# A minibinder for a Chloroflexota lipoyl-binding domain-containing protein

The target is a lipoyl-binding domain-containing protein from Chloroflexota.

Target sequence: MSGIKSAKTYHFPDDRHYDGERHMWAKRETAVSPVTIGIDTLGLEALGELAYISLQAVGIFVKRGESIGVLKAAKMTGDVIAPVSGILLSRNEPIMRNPGIVDDDPYDQGWLVTIEPHDWETEAAALVYGDALAAWIETEIERYRDKVKARLLHHAARPSLARSARHRQLYDGNPKRGKPFCQ

Starting binder: PEILAAYRKVKRFFMDIIYRFKERNKRGGNNKKARRKLEKVIKRFAKSRKKYIRLYRRAQAAQ

A model of the two together, with the target as the first chain:
């Protein structure tokens, strides 16, 4: 008797921009508002349950692609990578005491930092937004499913290595394609 | 649009200075005097930012 398989759905609010490779969201309310930064639902799915979050200090300047913090999660440890350049204005202090807030509500209460952007107009153009969002979401969901499927087949085929191996190597083996889920 | 353009110029000016301080600190030039200079620049930026945001919001409310 075949089991029932249901497609897992992932929510991506359309009111913000997304880093297409790193699965960070960037939301700006107005032309003068700070940019709020968080992790999207696929990024969190790849990380697993968050256990620890450490964020950079307020006042630091970060460039797009630099770390704004470090996190430990059930499936990996890694840096949180800035999707835009600017000055870190504030940190969501509650999530550092309770990382589960990010897992429970990644888009509202689970934000990480706010950034005063250096050049939002230029850098936001490189992010996924608007009409491009639906196609990108479909591509990224399928890409994530392919990674999970390959990992399960590899793990099952090599029981002794899987018991001692760090799964992070599978994420690091393809630096460009693996970054959105591992970083 | 003129307020927003001025705000962007002010941001670039202060952020370039802050970035230069960050790069100098990486090379081991960080000391008490340098930290105090950086704190002063950050405070000036915060004050200027607050002024331009207030001006922008006032202009938006008048439309």
């Amino acid at each position: 008797m075949s089991g029932i398989k249901s497609a897992k759905t992932y929510h991506f609010p359309d009111d913000r921009h997304y880093d297409g490779e790193r699965h960070m969201w960037a939301k700006r309310e107005t032309a003068v508002s700070p940019v709020t930064i968080g992790i999207d639902t696929l990024g969190l799915e790849a990380l697993g349950e968050l256990a620890y979050i450490s964020l950079q200090a307020v006042g630091i300047f970060v460039k797009r692609g630099e770390s704004i913090g470090v996190l430990k999660a059930a499936k990996m440890t890694g840096d949180v990578i800035a999707p835009v350049s600017g000055i870190l204005l504030s940190r969501n202090e509650p999530i550092m005491r309770n990382p589960g807030i990010v897992d429970d509500d990644p888009y509202d209460q689970g934000w990480l930092v706010t950034i005063e952007p250096h050049d939002w107009e230029t850098e936001a153009a490189a992010l996924v937004y608007g009409d491009a969002l639906a196609a990108w979401i479909e591509t990224e969901i399928e890409r994530y499913r392919d990674k999970v499927k390959a990992r399960l087949l590899h793990h099952a085929a090599r029981p002794s290595l899987a018991r001692s191996a760090r799964h992070r190597q599978l994420y690091d083996g393809n630096p460009k394609r693996g970054k959105p889920f591992c970083q | 649009p003129e307020i927003l353009a001025a705000y962007r110029k002010v941001k670039r000016f202060f952020m370039d200075i802050i970035y230069r301080f960050k790069e100098r600190n990486k090379r081991g030039g960080n000391n008490k005097k340098a930290r105090r200079k950086l704190e002063k620049v950050i405070k000036r930026f915060a004050k200027s930012r607050k002024k331009y945001i207030r001006l922008y919001r006032r202009a938006q409310a008048a439309q």

Every structure here, and every gain, loss or tie in binding, is computed rather than measured.

## Around the target's Glu116 and Val32

Q: Is K11A/K26Y/I42V/I53S worth making?

A: Probably not; binding is predicted to fall. The variant cannot be placed reliably. Alanine cannot reproduce binder Lys11's salt bridge to target Glu116 or its hydrogen bond to the Pro117 backbone, a plausible cause among several.

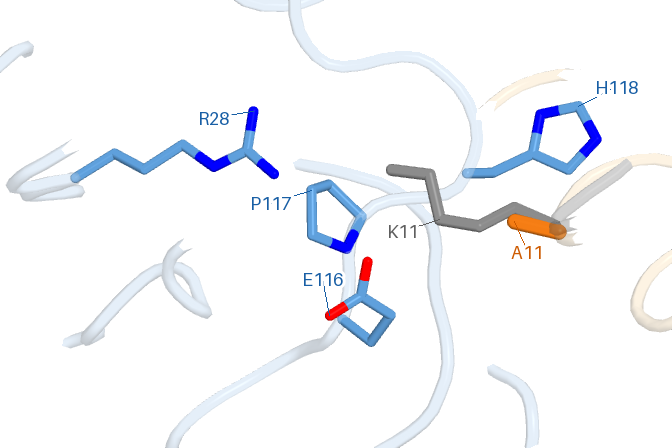
K11A on the parent's pose, with the old side chain gray, the new orange, and target Arg28, Glu116, Pro117 and His118 blue. The close-ups each come from a single predicted structure, whose polar contacts are dashed; the text counts only contacts that most of the models share.

Q: Does Y7F/K26N/Y56V have less predicted affinity than the parent sequence?

A: No, about the same, so the parent stays. Binder positions 7 and 56 release target Val32, and Tyr7's hydrogen bond to target Glu116 disappears. New contacts, including a salt bridge from binder Glu23 to target Lys63, may compensate.

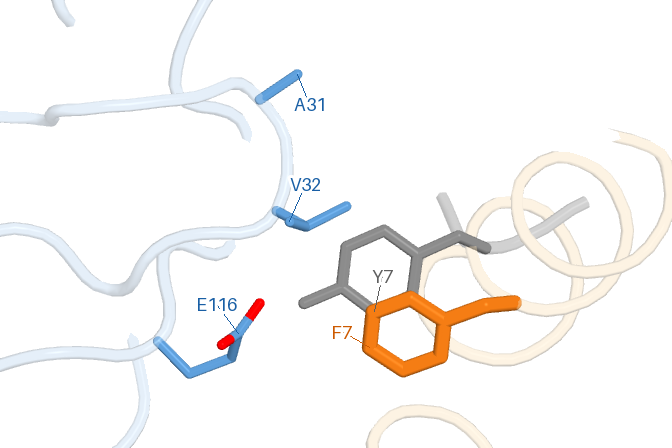
Y7F with target Ala31, Val32 and Glu116.

Q: What is the expected binding outcome of R49Q?

A: Likely much improved, and this becomes the parent sequence. Binder Arg49 forms a salt bridge with target Glu116. Gln49 instead hydrogen-bonds to that residue and the target's Val32 backbone, and rests against Pro34. The binder shifts, bringing its Phe45 onto target Leu89. The shorter side chain probably fits better beside this loop.

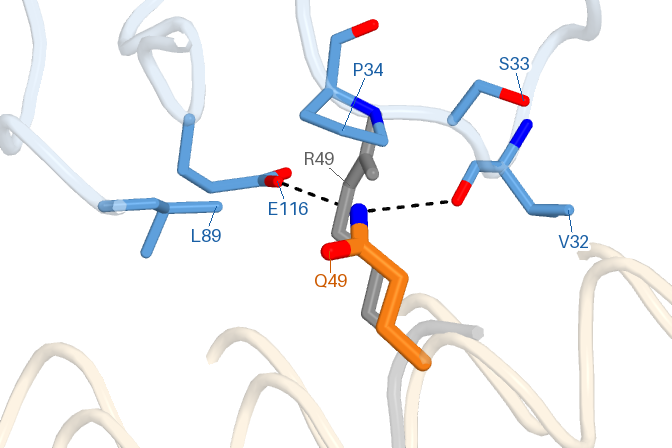
R49Q, with the old binder on the new pose, beside target Val32, Ser33, Pro34, Leu89 and Glu116.

Q: Is K11Y/R35Y/I53H predicted to hold the target as well as its parent?

A: No, far less well, and no dependable pose emerges. The binder loses Lys11's charge beside target Glu116, while polar histidine replaces the isoleucine lying against target Val32 and Ser33. Either could hurt; binder Arg35 has no lasting contact to lose.

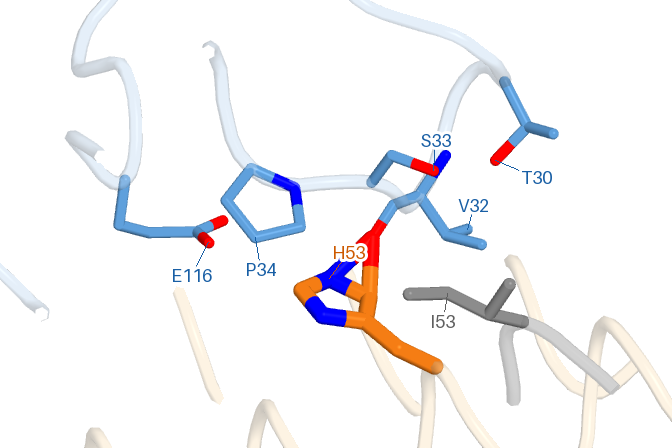
I53H with target Thr30, Val32, Ser33, Pro34 and Glu116.

Q: Is the prediction for Y7R/K11A/F45Y/Y56I tighter, looser or the same?

A: Much looser, with the pose uncertain. In the parent sequence, Tyr7, Lys11 and Phe45 all meet target Glu116, and binder Tyr56 covers target Thr30 through Val32. Disturbing both patches together may be too much.

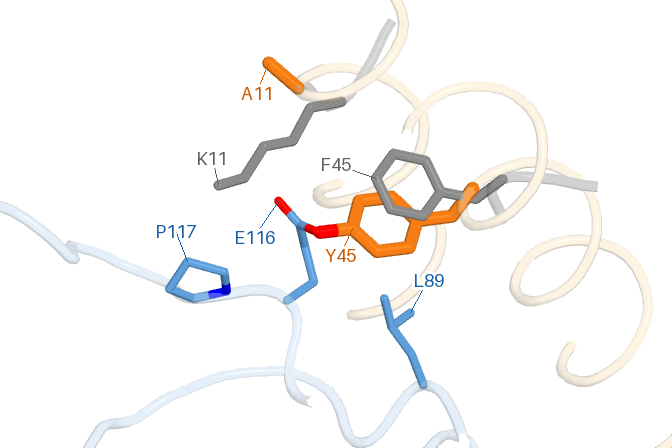
F45Y/K11A on the parent's pose, with target Leu89, Glu116 and Pro117.

## The strands bearing the target's Phe61 and Ile87

Q: Would Y7F/K22H/K33R be worthwhile?

A: Probably, yes. A gain in binding is predicted, and all three swaps carry forward. Binder Lys22 only grazes target Phe61, whereas His22 packs against it and hydrogen-bonds to the target's Gly59 backbone, plausibly contributing to the gain. Binder Tyr19 also reaches that ring. Binder Phe7 keeps target Val32 but lacks the hydroxyl that bonds to Glu116, and binder position 33 stays out of contact.

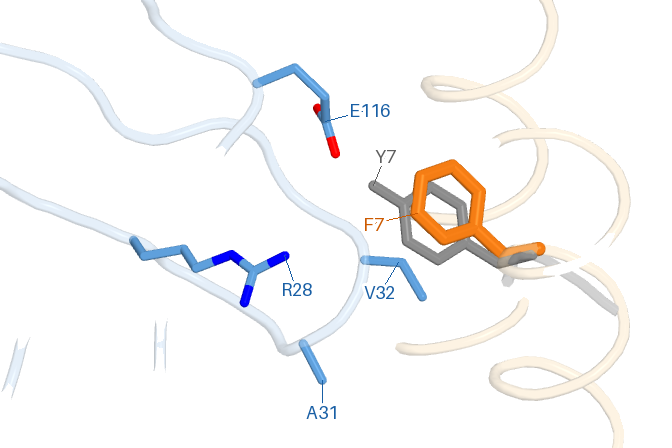
Y7F with target Arg28, Ala31, Val32 and Glu116.

Q: Does Y19F retain less predicted affinity than the parent sequence?

A: No, about the same, and it is not kept. Binder positions 19 and 22 both stop packing against target Phe61, suggesting that this packing is dispensable here.

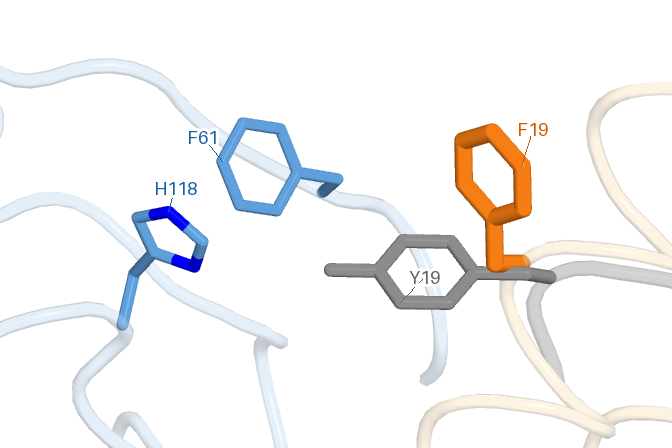
Y19F with target Phe61 and His118.

Q: How is K11H/H22Y/Y52W expected to affect binding?

A: It is likely impaired. Binder His11 hydrogen-bonds to target Glu116 but loses the salt bridge and the bond to the Pro117 backbone. Binder Tyr22 keeps target Phe61 but drops the Gly59 backbone bond, while binder position 52 still only brushes target Val32. The lost polar links may explain the decline.

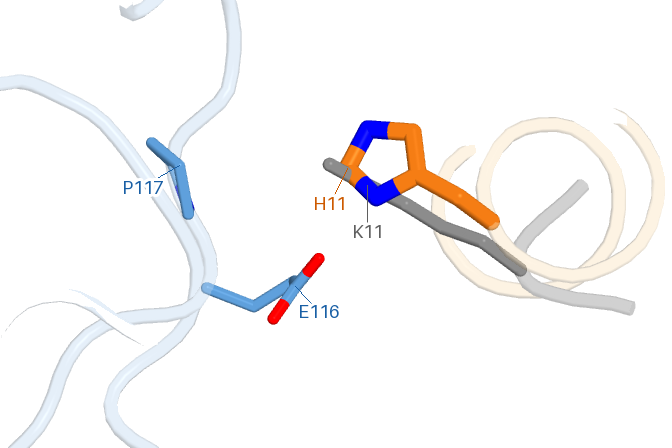
K11H with target Glu116 and Pro117.

Q: Is M15F/I18V/I42V/K43R expected to hold on as well as its parent?

A: Yes, and even better, making it the new parent sequence. Binder Met15 skims target Ile87 and Glu116; Phe15 settles against both, plus Phe61, Gly86 and His118. Binder Val18 adds target Phe61, and binder Phe14 gains target Ile87 and Leu89. Binder Val42 gives up target Gly59, while binder position 43 remains unengaged. Fuller hydrophobic coverage probably helps, though no swap is isolated.

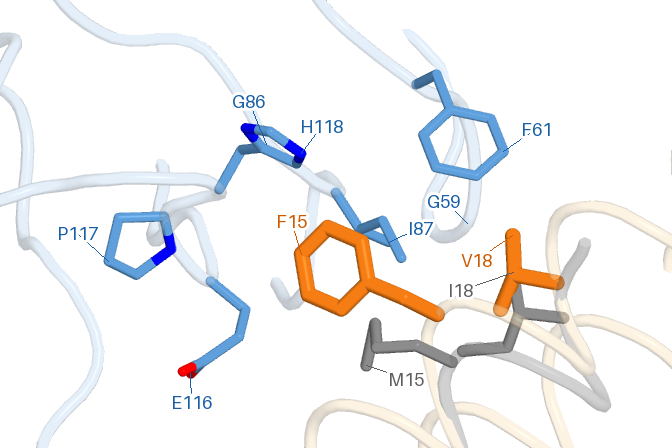
M15F/I18V with target Phe61, Gly86, Ile87, Glu116 and His118.

## The target's Glu29–Pro34 loop and the surface by Gly59

Q: What is the predicted verdict on L4Y/F14L/I53R: tighter, looser or the same?

A: Looser. Binder Arg53 adds a salt bridge to target Glu29 and a hydrogen bond to Ser33, and binder Tyr4 keeps target Ala31. However, binder Leu14 misses target Leu89, and binder Val18 and Tyr19 leave target Phe61. Lost hydrophobic packing may outweigh the polar gains.

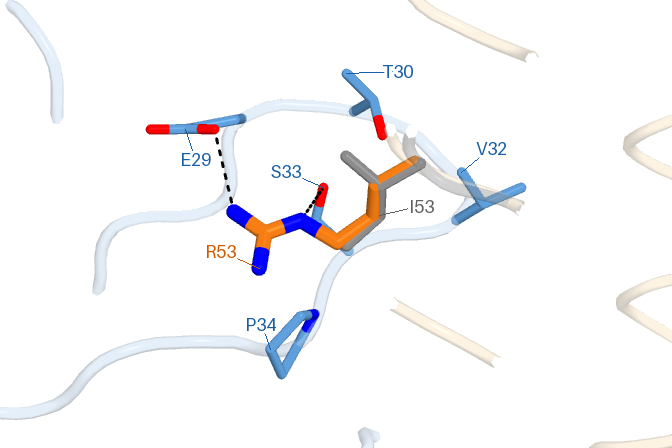
I53R with target Glu29, Thr30, Val32, Ser33 and Pro34.

Q: Is R12K/Y19F/L38I worth adopting?

A: Not for binding; no change is expected, and the parent stays. Binder position 12 lacks a stable partner, and the conservative swaps at 19 and 38 retain target Phe61 and Gly59, respectively. Binder Val18 and His22 lose target Phe61 without evident cost.

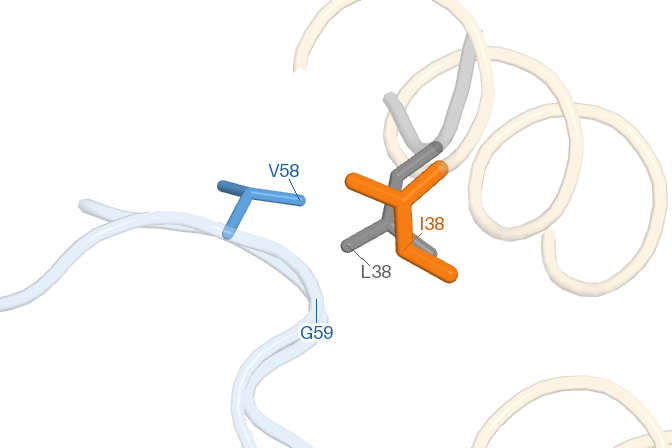
L38I with target Val58 and Gly59.

Q: Does E23G/A46I/Q60M have less computed affinity than the parent sequence?

A: Yes, far less. None of the replaced residues steadily touches the target, and the new contact, binder Ile46 against target Glu116, does not itself explain the drop. Isoleucine might crowd that charged group, or glycine might destabilize the binder's first helix.

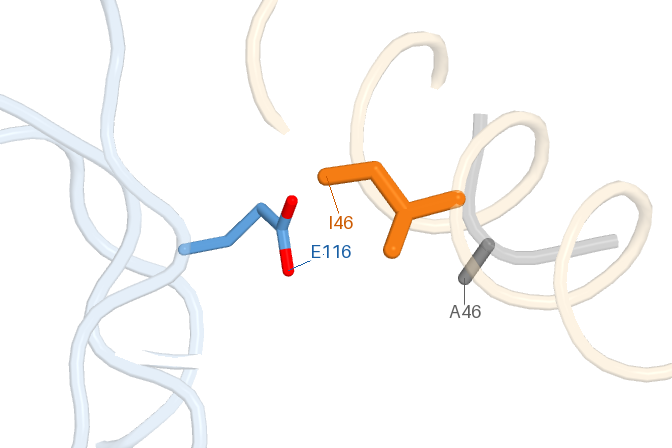
A46I, with the old binder on the new pose, beside target Glu116.

Q: What binding outcome is expected from Y19F/L38I/K51R/Y52F?

A: Likely comparable to the parent sequence, which is retained. Binder Phe19 and Ile38 preserve their positions' contacts, and position 51 has none. Binder Phe52 sits more fully against target Val32 than tyrosine does, while binder Val18 and His22 slip off target Phe61.

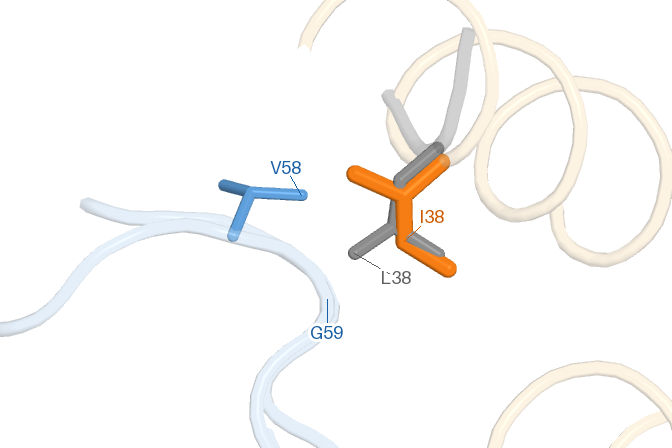
L38I beside target Val58 and Gly59.

## The target's Val32, Leu89 and Glu116

Q: Is F7H/Q49E/Y52F/R57K modelled as holding on as well as its parent?

A: Yes, about as well, though it is not adopted. Binder Glu49 loses glutamine's hydrogen bonds and puts a negative charge near target Glu116. Possibly in compensation, binder His7 hydrogen-bonds to the target's Val32 backbone, and binder Phe52 leans on the same residue. Binder Lys57 preserves the salt bridge to target Glu29.

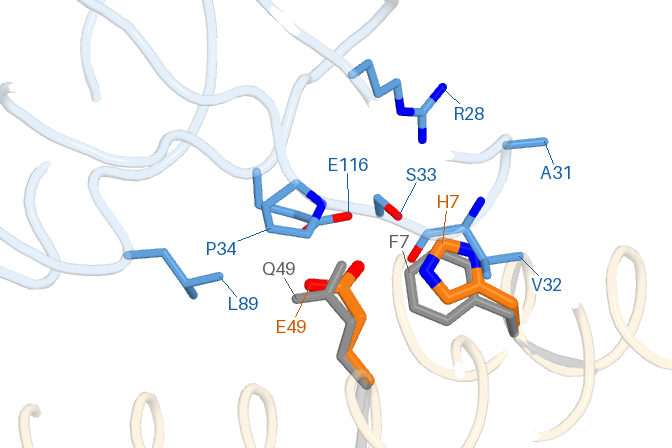
Q49E/F7H with target Arg28, Val32, Pro34 and Glu116.

Q: Is binding with L4I/F7R/F14V/V42L predicted to be tighter, looser or the same?

A: Much looser, with no trustworthy pose. A charge replaces the binder ring lying on target Val32, and a small valine replaces the ring covering target Ile87 and Leu89. Both could erode hydrophobic packing, although the swaps facing target Ala31 and Val58 may contribute.

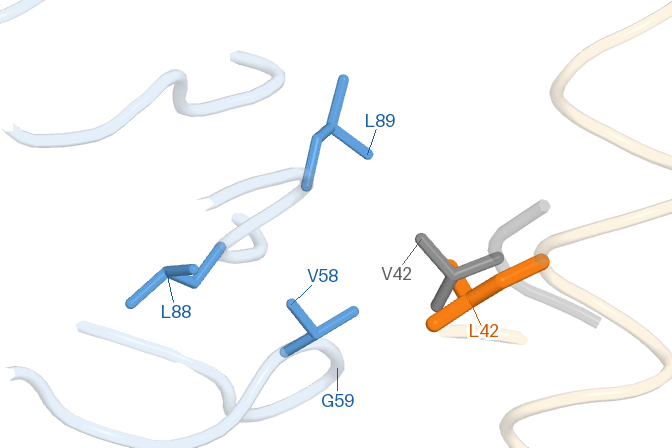
V42L on the parent's pose, with target Val58, Gly59, Leu88 and Leu89.

Q: Is there a case for F7M/V42I/F45L/Q49A?

A: Probably not; binding is predicted to fall sharply, and the binder's placement is unresolved. Alanine cannot make binder Gln49's hydrogen bonds, and the rings facing target Val32 and Leu89 are gone. These losses cannot be separated from each other or from the added bulk at binder position 42.

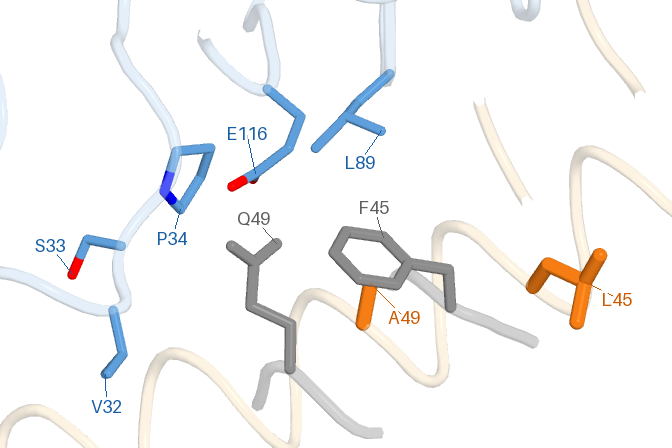
Q49A/F45L on the parent's pose, with target Val32, Pro34, Leu89 and Glu116.

Q: Does F13R/Y19F/K37Q retain less predicted affinity than the parent sequence?

A: No, about the same, so the parent stands. Binder positions 13 and 37 have no persistent target contact either way. Binder Phe19 still meets target Phe61, although binder Val18 and His22 no longer do.

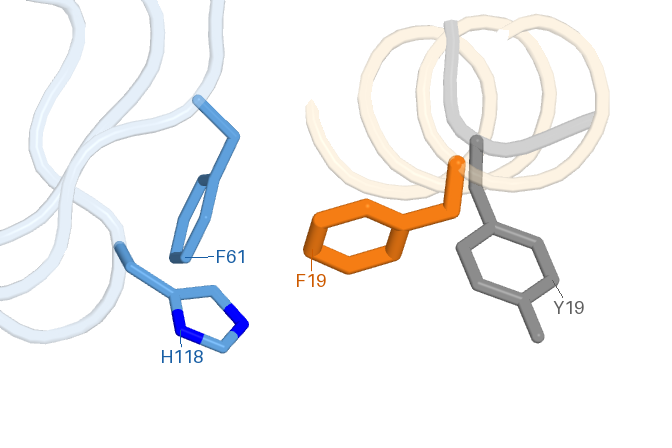
Y19F beside target Phe61 and His118.

## What the target's surface favors

The best design combines Y7F/M15F/I18V/K22H/K33R/I42V/K43R/R49Q. It has a confidently modelled interface and is predicted to bind far better than the starting binder.

Final sequence: PEILAAFRKVKRFFFDIVYRFHERNKRGGNNKRARRKLEKVVRRFAKSQKKYIRLYRRAQAAQ

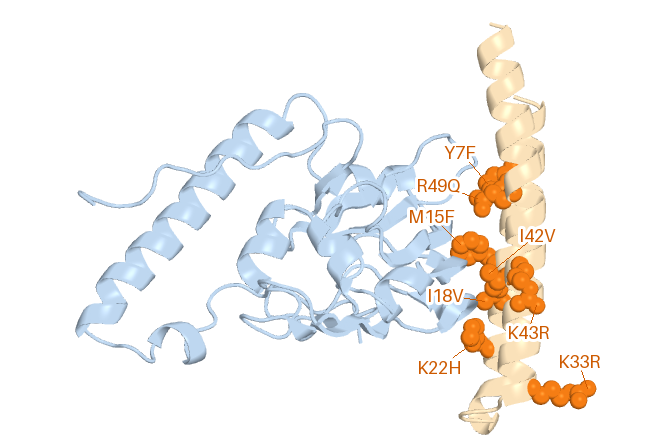
The final complex, with the target pale blue, the binder pale orange and side chains that differ from the start as orange spheres.

The predictions favor hydrophobic cover over the target's Phe61, Ile87 and Leu89, supplied by binder Phe14, Phe15 and Phe45 alongside the smaller Val18 and Val42. Binder Phe7, Ile53 and Tyr56 form another patch around target Val32.

They also favor well-placed polar groups on the binder: Lys11 pairing with target Glu116, His22 reaching the target's Gly59 backbone, and a medium-length side chain at position 49. Glutamine in place of arginine there is the only gain traced to a single swap, and glutamate is tolerated in one combination. Binder positions 19 and 52 accept tyrosine or phenylalanine, and 38 accepts leucine or isoleucine.

The predictions disfavor binders that replace Lys11 or Ile53, shrink Phe14, alter Phe45, put arginine at 7 or alanine at 49, or combine Gly23 with Ile46. Each warning comes from variants with several swaps, so the individual culprits remain uncertain.